The target is a Rieske domain-containing protein from Dysgonomonas.

Target sequence: MTNTIKRLTVLTIIFSLWGCEKSENMSTSIPDRPVNIVINTKTQHQFNEPYYRKSYNDQGYGGVLVINYSSGPEVNLAAFDKACPYEAAANNRVDSLNILQVQCPKCKSIFEIGDGTGRCKSGPSTERLRKYYINKNGDTYRIQN

Starting antibody Fv, with each chain numbered sequentially: VH: EVKLLESGPGLVQPSQTLSLTCTVSGFSVTSYIMSWVRQPPGKGLEWIAAIFPNGAKLYNSALKSRLSINRDTSKSQVFLKMNSLQTEDTAIYFCTRLDYDGNIDYWGPGTMVTVSS VL: DIQMTQSPPSLSASLGDKVTITCQASQDIGLALAWYQQKPGKAPRQLIRYTSELDLGTPSRFSGSGSGRDFSFSISNVASEDIASYYCLQPGHLFTFGAGTKLEIK

Predicted structure:
Amino acid sequence: MTNTIKRLTVLTIIFSLWGCEKSENMSTSIPDRPVNIVINTKTQHQFNEPYYRKSYNDQGYGGVLVINYSSGPEVNLAAFDKACPYEAAANNRVDSLNILQVQCPKCKSIFEIGDGTGRCKSGPSTERLRKYYINKNGDTYRIQN
Amino acid sequence: EVKLLESGPGLVQPSQTLSLTCTVSGFSVTSYIMSWVRQPPGKGLEWIAAIFPNGAKLYNSALKSRLSINRDTSKSQVFLKMNSLQTEDTAIYFCTRLDYDGNIDYWGPGTMVTVSS
Amino acid sequence: DIQMTQSPPSLSASLGDKVTITCQASQDIGLALAWYQQKPGKAPRQLIRYTSELDLGTPSRFSGSGSGRDFSFSISNVASEDIASYYCLQPGHLFTFGAGTKLEIK
Repeated sequence: MTNTIKRLTVLTIIFSLWGCEKSENMSTSIPDRPVNIVINTKTQHQFNEPYYRKSYNDQGYGGVLVINYSSGPEVNLAAFDKACPYEAAANNRVDSLNILQVQCPKCKSIFEIGDGTGRCKSGPSTERLRKYYINKNGDTYRIQN
Repeated sequence: EVKLLESGPGLVQPSQTLSLTCTVSGFSVTSYIMSWVRQPPGKGLEWIAAIFPNGAKLYNSALKSRLSINRDTSKSQVFLKMNSLQTEDTAIYFCTRLDYDGNIDYWGPGTMVTVSS
Repeated sequence: DIQMTQSPPSLSASLGDKVTITCQASQDIGLALAWYQQKPGKAPRQLIRYTSELDLGTPSRFSGSGSGRDFSFSISNVASEDIASYYCLQPGHLFTFGAGTKLEIK
């Protein structure tokens, strides 16, 4: 009886740890494709507005979505490939579900974009949206690979 | 139970500043997007402003220069200010909450604001 | 900003009719469109999210369809409790309502 209780306790701890590792990976299912986007917030003033976003459908694999996920006067940009990482097809792009989230129209996976992570919140995807590195210098943001 | 209740001045004069308060219960104002929607008598709905959990503020582009949205977490309140009132600002003003998926899931009963000299 | 053009501005229907309301977006909004009902003297209530997904408690005689820029909302078998104004909303950028459609029963 004591050994059985100890084994159940260990299994419970292991399962609890597994439940805490959601949305851990960047997408590896989306191929590397050219991205060359330059944003200057002094000339493209809309990027200074919180949650402003713009799509560049000729960039990357499925297109690139750039969002200002900042809460305040500072600008914080994130850039995501629009291809759903579960479907992994260039023509299967996520669509706006609301101002914080996008959704794959086929598999129905929902991804968070309002916090800059691209993590899958619900649905079959185990990968987050592919996120591109942004090099900031003053008011200029370069998304180049 | 989620509740939203608007309060405001009722009657105001042109050129004055409108101040509205939404008092909520059953949730934290920092856990949801809070917004304001207005409706002139006999007319349609117009979204005005929102404040996000992280403090970001969004405004209707046509009204942005006259608007300010704020909140006070300790009082469970959301505030709307609108400067330079005109008669066309006469409307019912609704406080709203957006659900976890970003849909408007709760509306207050609304408060009537009449702008008239 | 995204404009939503809703038509018609008003409808008269007999009980049991099918009615259809349309919204057109000024830009492609994918499937990010909701439909709201407002009964006289009441706050609005959401009926449909994401173009065609009925909210909990929405009767099955309500339906929505469309994508991109062109969207439709239909009520089959119109009942007296359907007397209301109906609004589309795009929530994907800022929030933009259609101008509304007032439904009356003959």

Every structure and outcome described here comes from prediction, and no affinity has been measured.

## Light Y50L

The light Y50L mutation makes the modelled interaction weaker than that of the starting design. Light Tyr50, in CDR-L2, rests against target Leu97. Leucine might seem a natural partner for another leucine, but the mutant cannot be placed on the target with confidence, so there are no reliable new contacts to explain the loss. The starting design remains the running best.

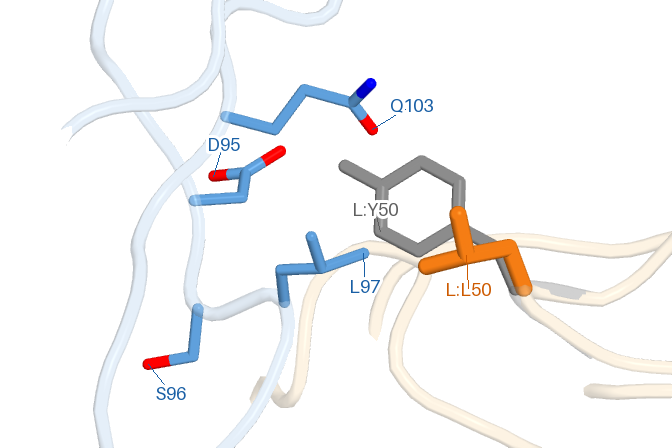
Light Y50L laid onto the earlier design's pose near target Asp95, Ser96, Leu97 and Gln103, with the old side chain gray, the new one orange and target residues blue. Only one of the repeated predictions is pictured each time, with dashes for its possible hydrogen bonds; the discussion ignores those that don't recur across predictions.

## Light P91T

With light P91T, the modelled interaction becomes much stronger. Light Pro91, in CDR-L3, only grazes target Leu97, Asn98 and Ile99. Threonine in its place forms a backbone-to-backbone hydrogen bond with Ile99, and light Leu31 gains a similar bond with target Ser96.

Proline has no amide hydrogen to donate, and its ring restricts the main chain. Removing it probably lets the loop adopt a shape that pairs with the target's backbone. This mutant becomes the running best.

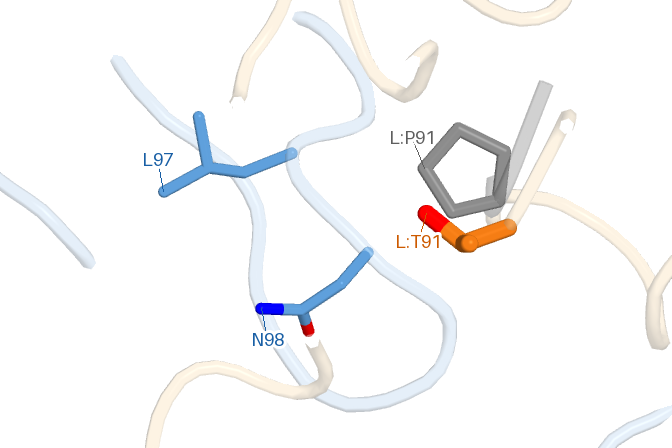
Light P91T beside target Leu97 and Asn98.

## Heavy Y100D

Heavy Y100D leaves the modelled interaction essentially unchanged. In the running best, heavy Tyr100 of CDR-H3 has no consistent contact with the target. Aspartate brushes target Gln101 and Lys121, while the neighboring heavy Asp101 gains a salt bridge to Lys121. An exposed ion pair competes with water, which may be why this one brings no clear benefit. Tyrosine stays.

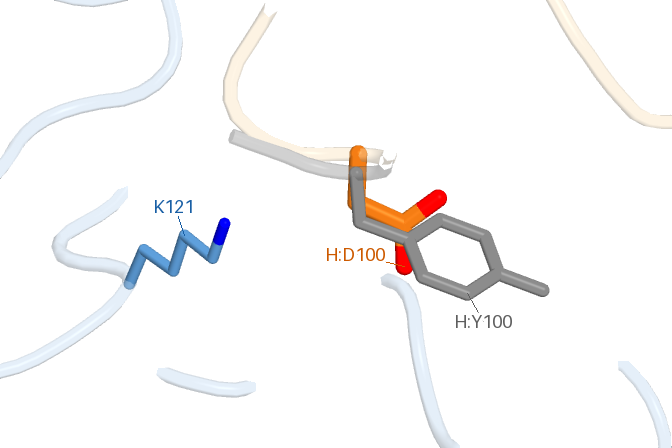
Heavy Y100D near target Lys121.

## Heavy A56L

The modelled interaction is far weaker for heavy A56L. Heavy Ala56, in CDR-H2, fits its methyl group against target Pro50 and Ser71. With leucine there, the prediction settles on no dependable binding arrangement. The larger, branched side chain may not fit where the loop lies close to the target, although no trustworthy structure confirms this. The mutation is discarded.

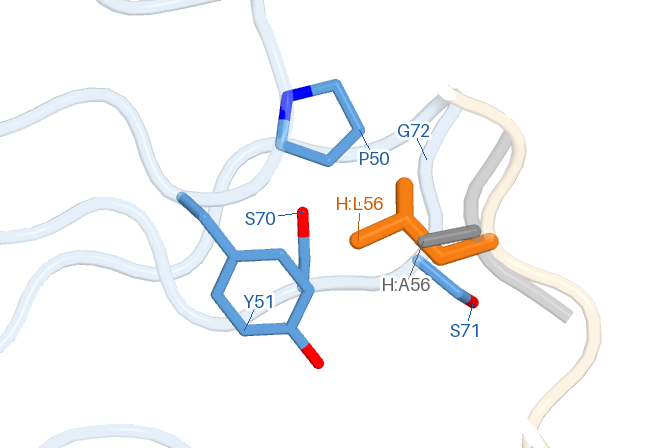
Heavy A56L laid onto the earlier design's pose, with target Pro50, Tyr51, Ser70, Ser71 and Gly72.

## Heavy A56S

Heavy A56S also weakens the modelled interaction greatly. Like alanine, serine lies against target Pro50, and it makes hydrogen bonds to the backbone of target Ser70 and Ser71 in place of the simple packing against Ser71.

These contacts look favorable and do not explain the result. One possibility is that they fail to repay the cost of stripping water from the hydroxyl. Together, the leucine and serine mutants suggest a site that prefers a side chain both small and nonpolar. Heavy Ala56 is retained.

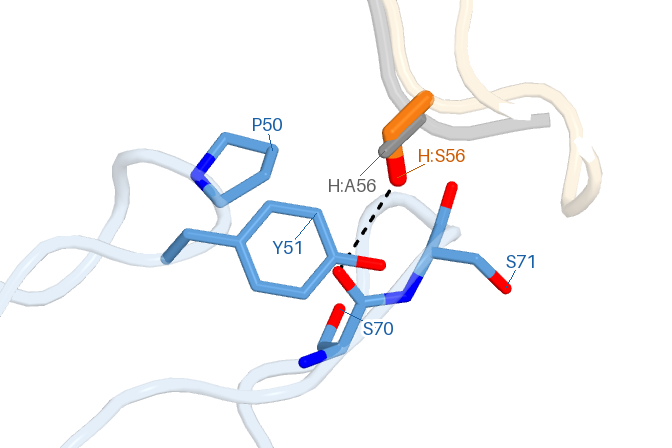
Heavy A56S with target Pro50, Tyr51, Ser70 and Ser71.

## Light L94K

Introducing light L94K strengthens the modelled interaction. Light Leu94, in CDR-L3, makes only glancing contact with target Ile99. Lysine instead lies along target Glu49 and forms a salt bridge with it, a pairing that suits a long, flexible, positively charged side chain.

The surrounding contacts shift as well. Heavy Lys64, a framework residue, gives up its own salt bridge to Glu49, while heavy Leu58 now touches that glutamate and light His93 hydrogen bonds to it. Heavy Tyr100 also gains a hydrogen bond to target Glu112. The benefit may therefore come from the whole rearrangement, since the salt bridge itself merely changes partners. Light L94K joins P91T in the running best.

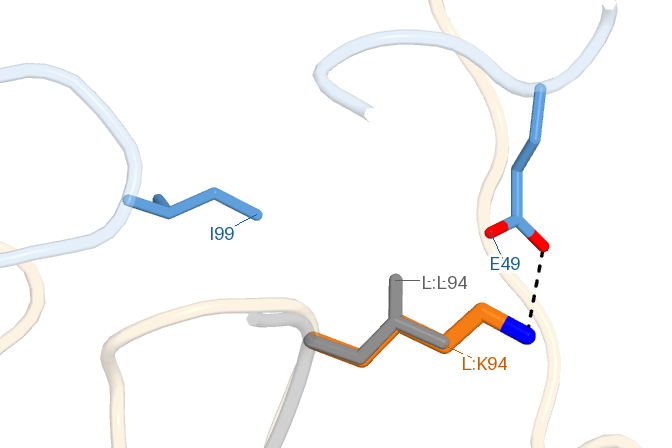
Light L94K with target Glu49 and Ile99.

## Light T91L

Light T91L yields a modelled interaction about as strong as that of the running best. Leucine keeps threonine's backbone hydrogen bond with target Ile99 and adds packing against target Asn98. Nearby, light His93 trades hydrogen bonds to target Glu49 and the Tyr51 backbone for bonds to the backbone of Pro50 and Tyr52. Heavy Leu58 loses contact with Glu49, and light Asp1 approaches that like-charged residue.

That such different side chains perform alike supports the idea that the earlier gain came from replacing proline, with no special need for threonine's hydroxyl. Light Thr91 is kept.

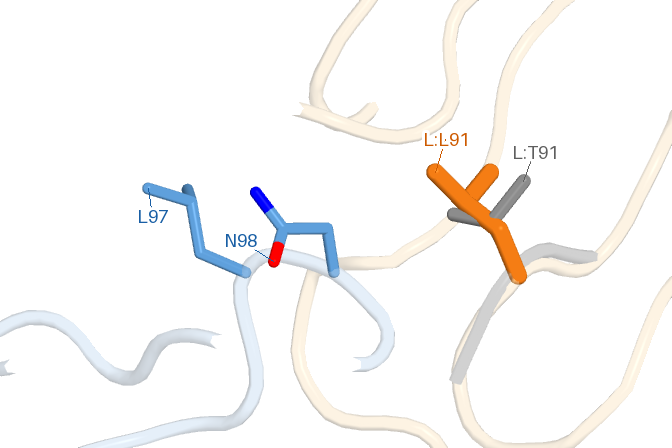
Light T91L near target Leu97 and Asn98, with the old binder laid onto the new pose.

## Light A32V

After light A32V, the modelled interaction is much weaker. Light Ala32, in CDR-L1, sits against target Ser96 and Leu97, and valine touches the same residues. Its neighbor, light Leu31, however, loses the backbone hydrogen bond with Ser96. The heavy Tyr100 bond to target Glu112 and the heavy Leu58 contact with target Glu49 also disappear, and light Asp1 moves near Glu49.

New contacts, from heavy Asp101 to target Asn98 and from light Phe95 to target Ile99, do not compensate. Valine branches right beside the main chain, and its bulk plausibly holds the loop too far from the target for backbone pairing. Alanine stays.

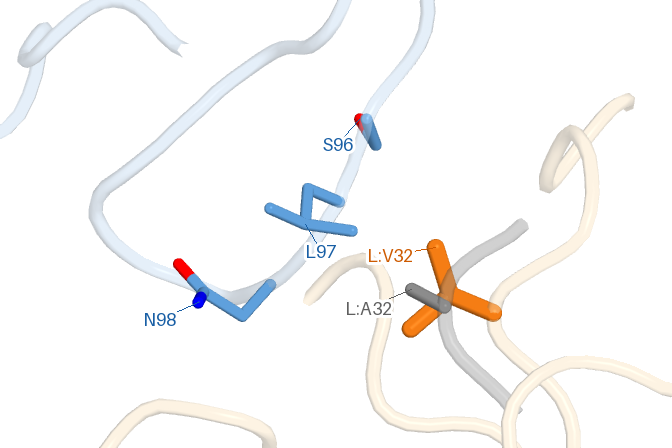
Light A32V against target Ser96, Leu97 and Asn98.

## Light G92F

A stronger modelled interaction follows from light G92F. Light Gly92, in CDR-L3, hydrogen bonds to target Arg53 through its backbone. Phenylalanine preserves that bond and adds side-chain packing against Arg53 and target Ser96. A flat aromatic ring suits an arginine neighbor, and here it likely covers surface that glycine leaves bare.

Light His93 exchanges its bond to target Glu49 for one to the target Pro50 backbone. There are apparent costs too: heavy Leu58 leaves Glu49, light Ala32 leaves target Leu97, and light Asp1 and Asp28 come near the acidic target residues Glu49 and Asp95, respectively. The balance is still favorable, and the running best now carries light P91T/G92F/L94K.

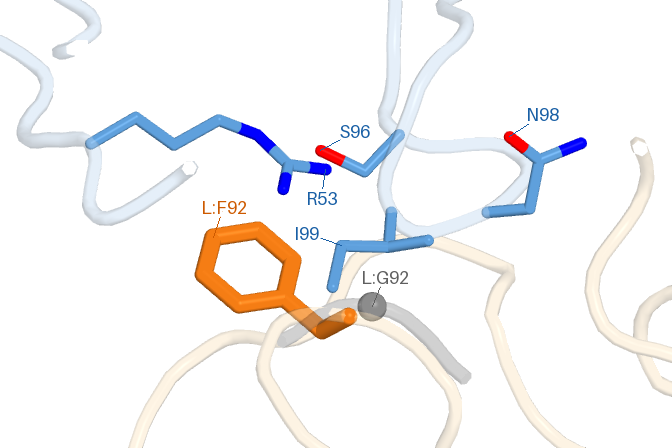
Light G92F with target Arg53, Ser96, Asn98 and Ile99.

## Heavy G55V

Heavy G55V makes no appreciable difference to the modelled interaction. Glycine and valine at this CDR-H2 position both just skim target Ser71, and the mutant loses the contact between heavy Phe52 and target Leu100. Unlike heavy position 56 next door, this site seems to have room for extra bulk, though it gains nothing from it. Glycine is retained.

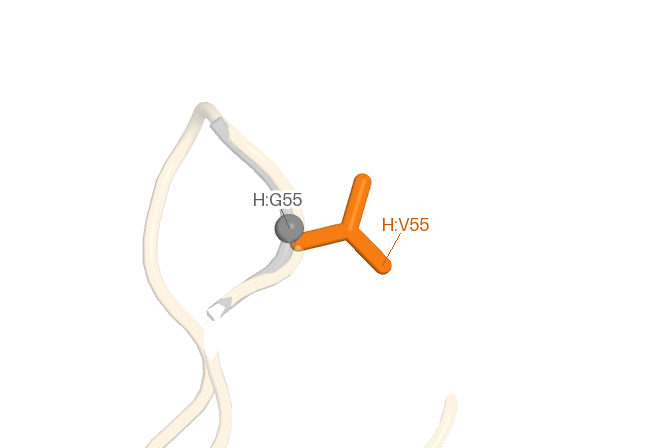
Heavy G55V, with no target residue close enough to be drawn.

## Heavy D101E

The modelled interaction holds steady with heavy D101E. Heavy Asp101, in CDR-H3, is only loosely in touch with target Asn98 and Gln101. Glutamate keeps the charge and makes a hydrogen bond to Asn98, but through its backbone, so the longer side chain appears to find no useful partner. The mutation is not carried forward.

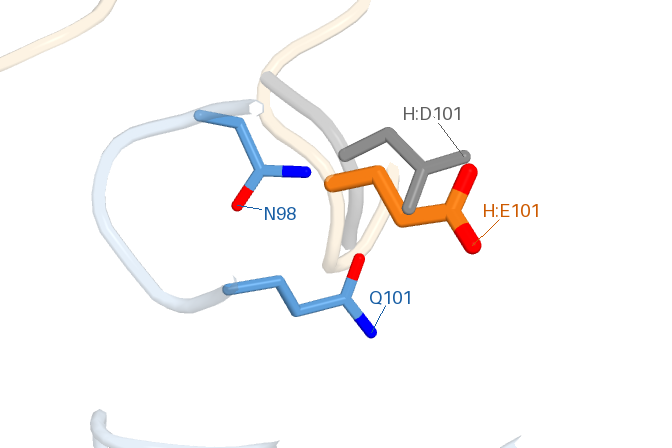
Heavy D101E near target Asn98 and Gln101.

## Light Y50M

For light Y50M, the modelled interaction is about the same as for the running best. Methionine lies against target Leu97 just as tyrosine does. A flexible, nonpolar chain can apparently stand in for the aromatic ring, without improving on it. Tyrosine stays.

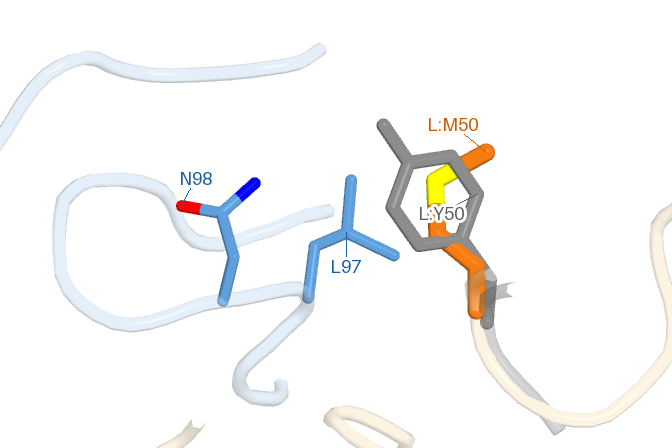
Light Y50M beside target Leu97 and Asn98.

## Light I29L

Light I29L neither strengthens nor weakens the modelled interaction noticeably. Both isomers at this CDR-L1 position have only marginal contact with target Ser96. Light Asp28 is no longer close to target Asp95, but separating these like charges brings no evident gain, which suggests that the repulsion is mild. The running best is unchanged.

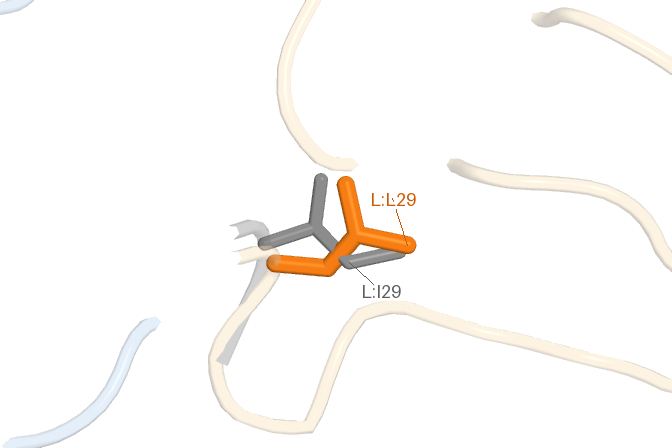
Light I29L, with no target residue near enough to be shown.

## Light Y50S

With light Y50S, the modelled interaction again stays level. Even the small serine maintains the contact that tyrosine makes with target Leu97, and light Asp1 moves away from target Glu49.

Since methionine and serine both serve, the running best seems to need neither a ring nor a large side chain here. Leucine's poorer result remains unexplained. It was tried in the starting design, before the CDR-L3 mutations, so the difference could reflect either that background or leucine's shape. Light Tyr50 is kept.

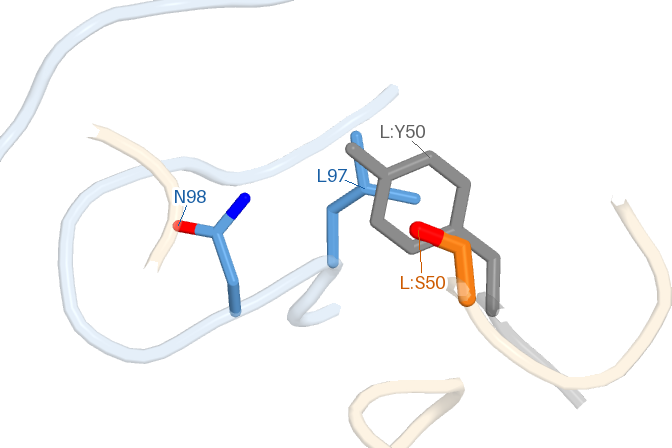
Light Y50S beside target Leu97 and Asn98.

## Light H93Y

Light H93Y has little net effect on the modelled interaction. Light His93, in CDR-L3, lies against target Glu49, Tyr51 and Tyr52 and hydrogen bonds to the backbone of Pro50 and Tyr52. Tyrosine keeps the Pro50 bond and the packing against the target tyrosines, but not the other contacts.

Light Lys94 loses its salt bridge to Glu49 as heavy Lys64 regains one, which may offset the loss. Light Phe95 also parts from target Ile99, and light Asp1 leaves the vicinity of Glu49. Either ring seems acceptable at position 93, and histidine stays.

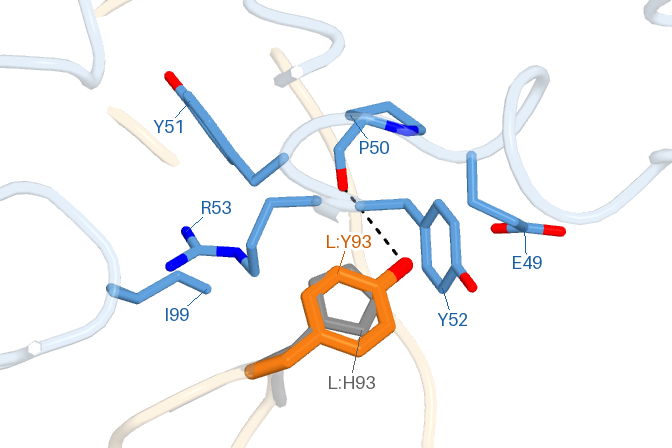
Light H93Y with target Glu49, Pro50, Tyr51, Tyr52, Arg53 and Ile99.

## Light F92L

The modelled interaction weakens with light F92L. Leucine still touches target Arg53, but it lacks phenylalanine's backbone hydrogen bond to that residue and its packing against target Ser96. Heavy Phe52 also loses contact with target Leu100, while light Asp1 draws away from target Glu49.

Phenylalanine thus outperforms both glycine and leucine. The likely reason is that its broad ring spans Arg53 and Ser96 while leaving the backbone bond intact, which hydrophobic bulk alone does not ensure. Light Phe92 is retained.

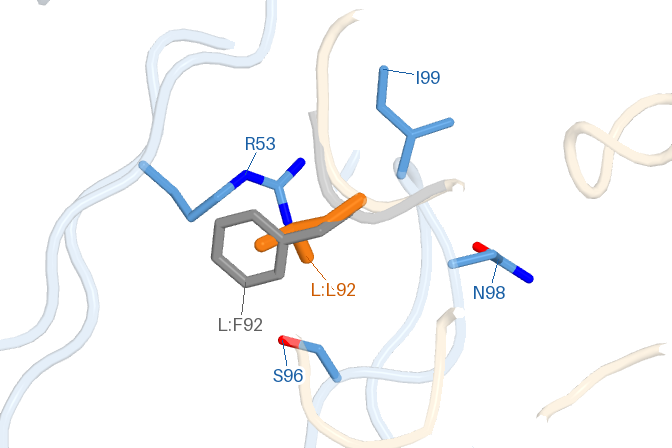
Light F92L with target Arg53, Ser96, Asn98 and Ile99.

## The final design

The best design overall is light P91T/G92F/L94K, with all its mutations in CDR-L3 and the heavy chain unchanged. Its modelled interaction is far stronger than that of the starting design, and its interface is predicted with confidence.

Final sequence: VH: EVKLLESGPGLVQPSQTLSLTCTVSGFSVTSYIMSWVRQPPGKGLEWIAAIFPNGAKLYNSALKSRLSINRDTSKSQVFLKMNSLQTEDTAIYFCTRLDYDGNIDYWGPGTMVTVSS VL: DIQMTQSPPSLSASLGDKVTITCQASQDIGLALAWYQQKPGKAPRQLIRYTSELDLGTPSRFSGSGSGRDFSFSISNVASEDIASYYCLQTFHKFTFGAGTKLEIK

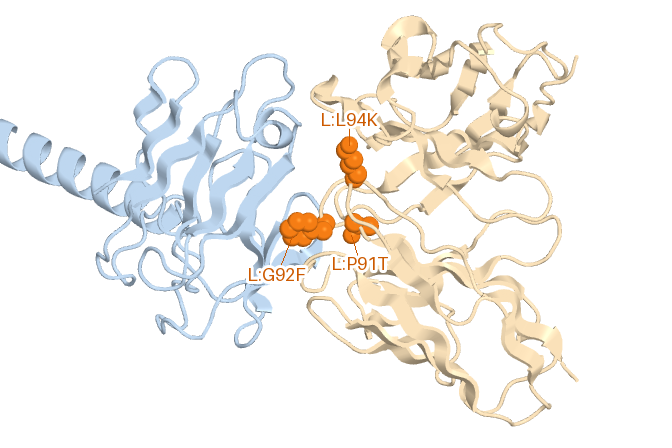
The whole final complex, with the target pale blue, the binder pale orange and the side chains that differ from the start shown as orange spheres.

## What the predictions favor

The predictions favor a binder that pairs with the target's backbone at Ser96 and Ile99, through light positions 31 and 91. This goes with a small alanine at light 32 and a residue other than proline at light 91, where threonine and leucine both serve. The rest of CDR-L3 does well with phenylalanine at 92 against target Arg53 and Ser96, histidine or tyrosine at 93 against target Tyr51 and Tyr52, and lysine at 94 beside target Glu49.

On the heavy chain, Phe52, Asn54, Ala56 and Leu58 cover the patch formed by target Pro50, Tyr51, Ser71, Ile99 and Leu100. Of these heavy residues only Ala56 was varied, and the predictions favor keeping it small and nonpolar. The mutations tried at heavy 55, 100 and 101 and at light 29 make little difference, and light 50 accepts tyrosine, methionine or serine against target Leu97.

The changes to avoid, on these predictions, are chiefly valine at light 32 and leucine or serine at heavy 56. Leucine is also disfavored at light 92 and, at least in the starting design, at light 50.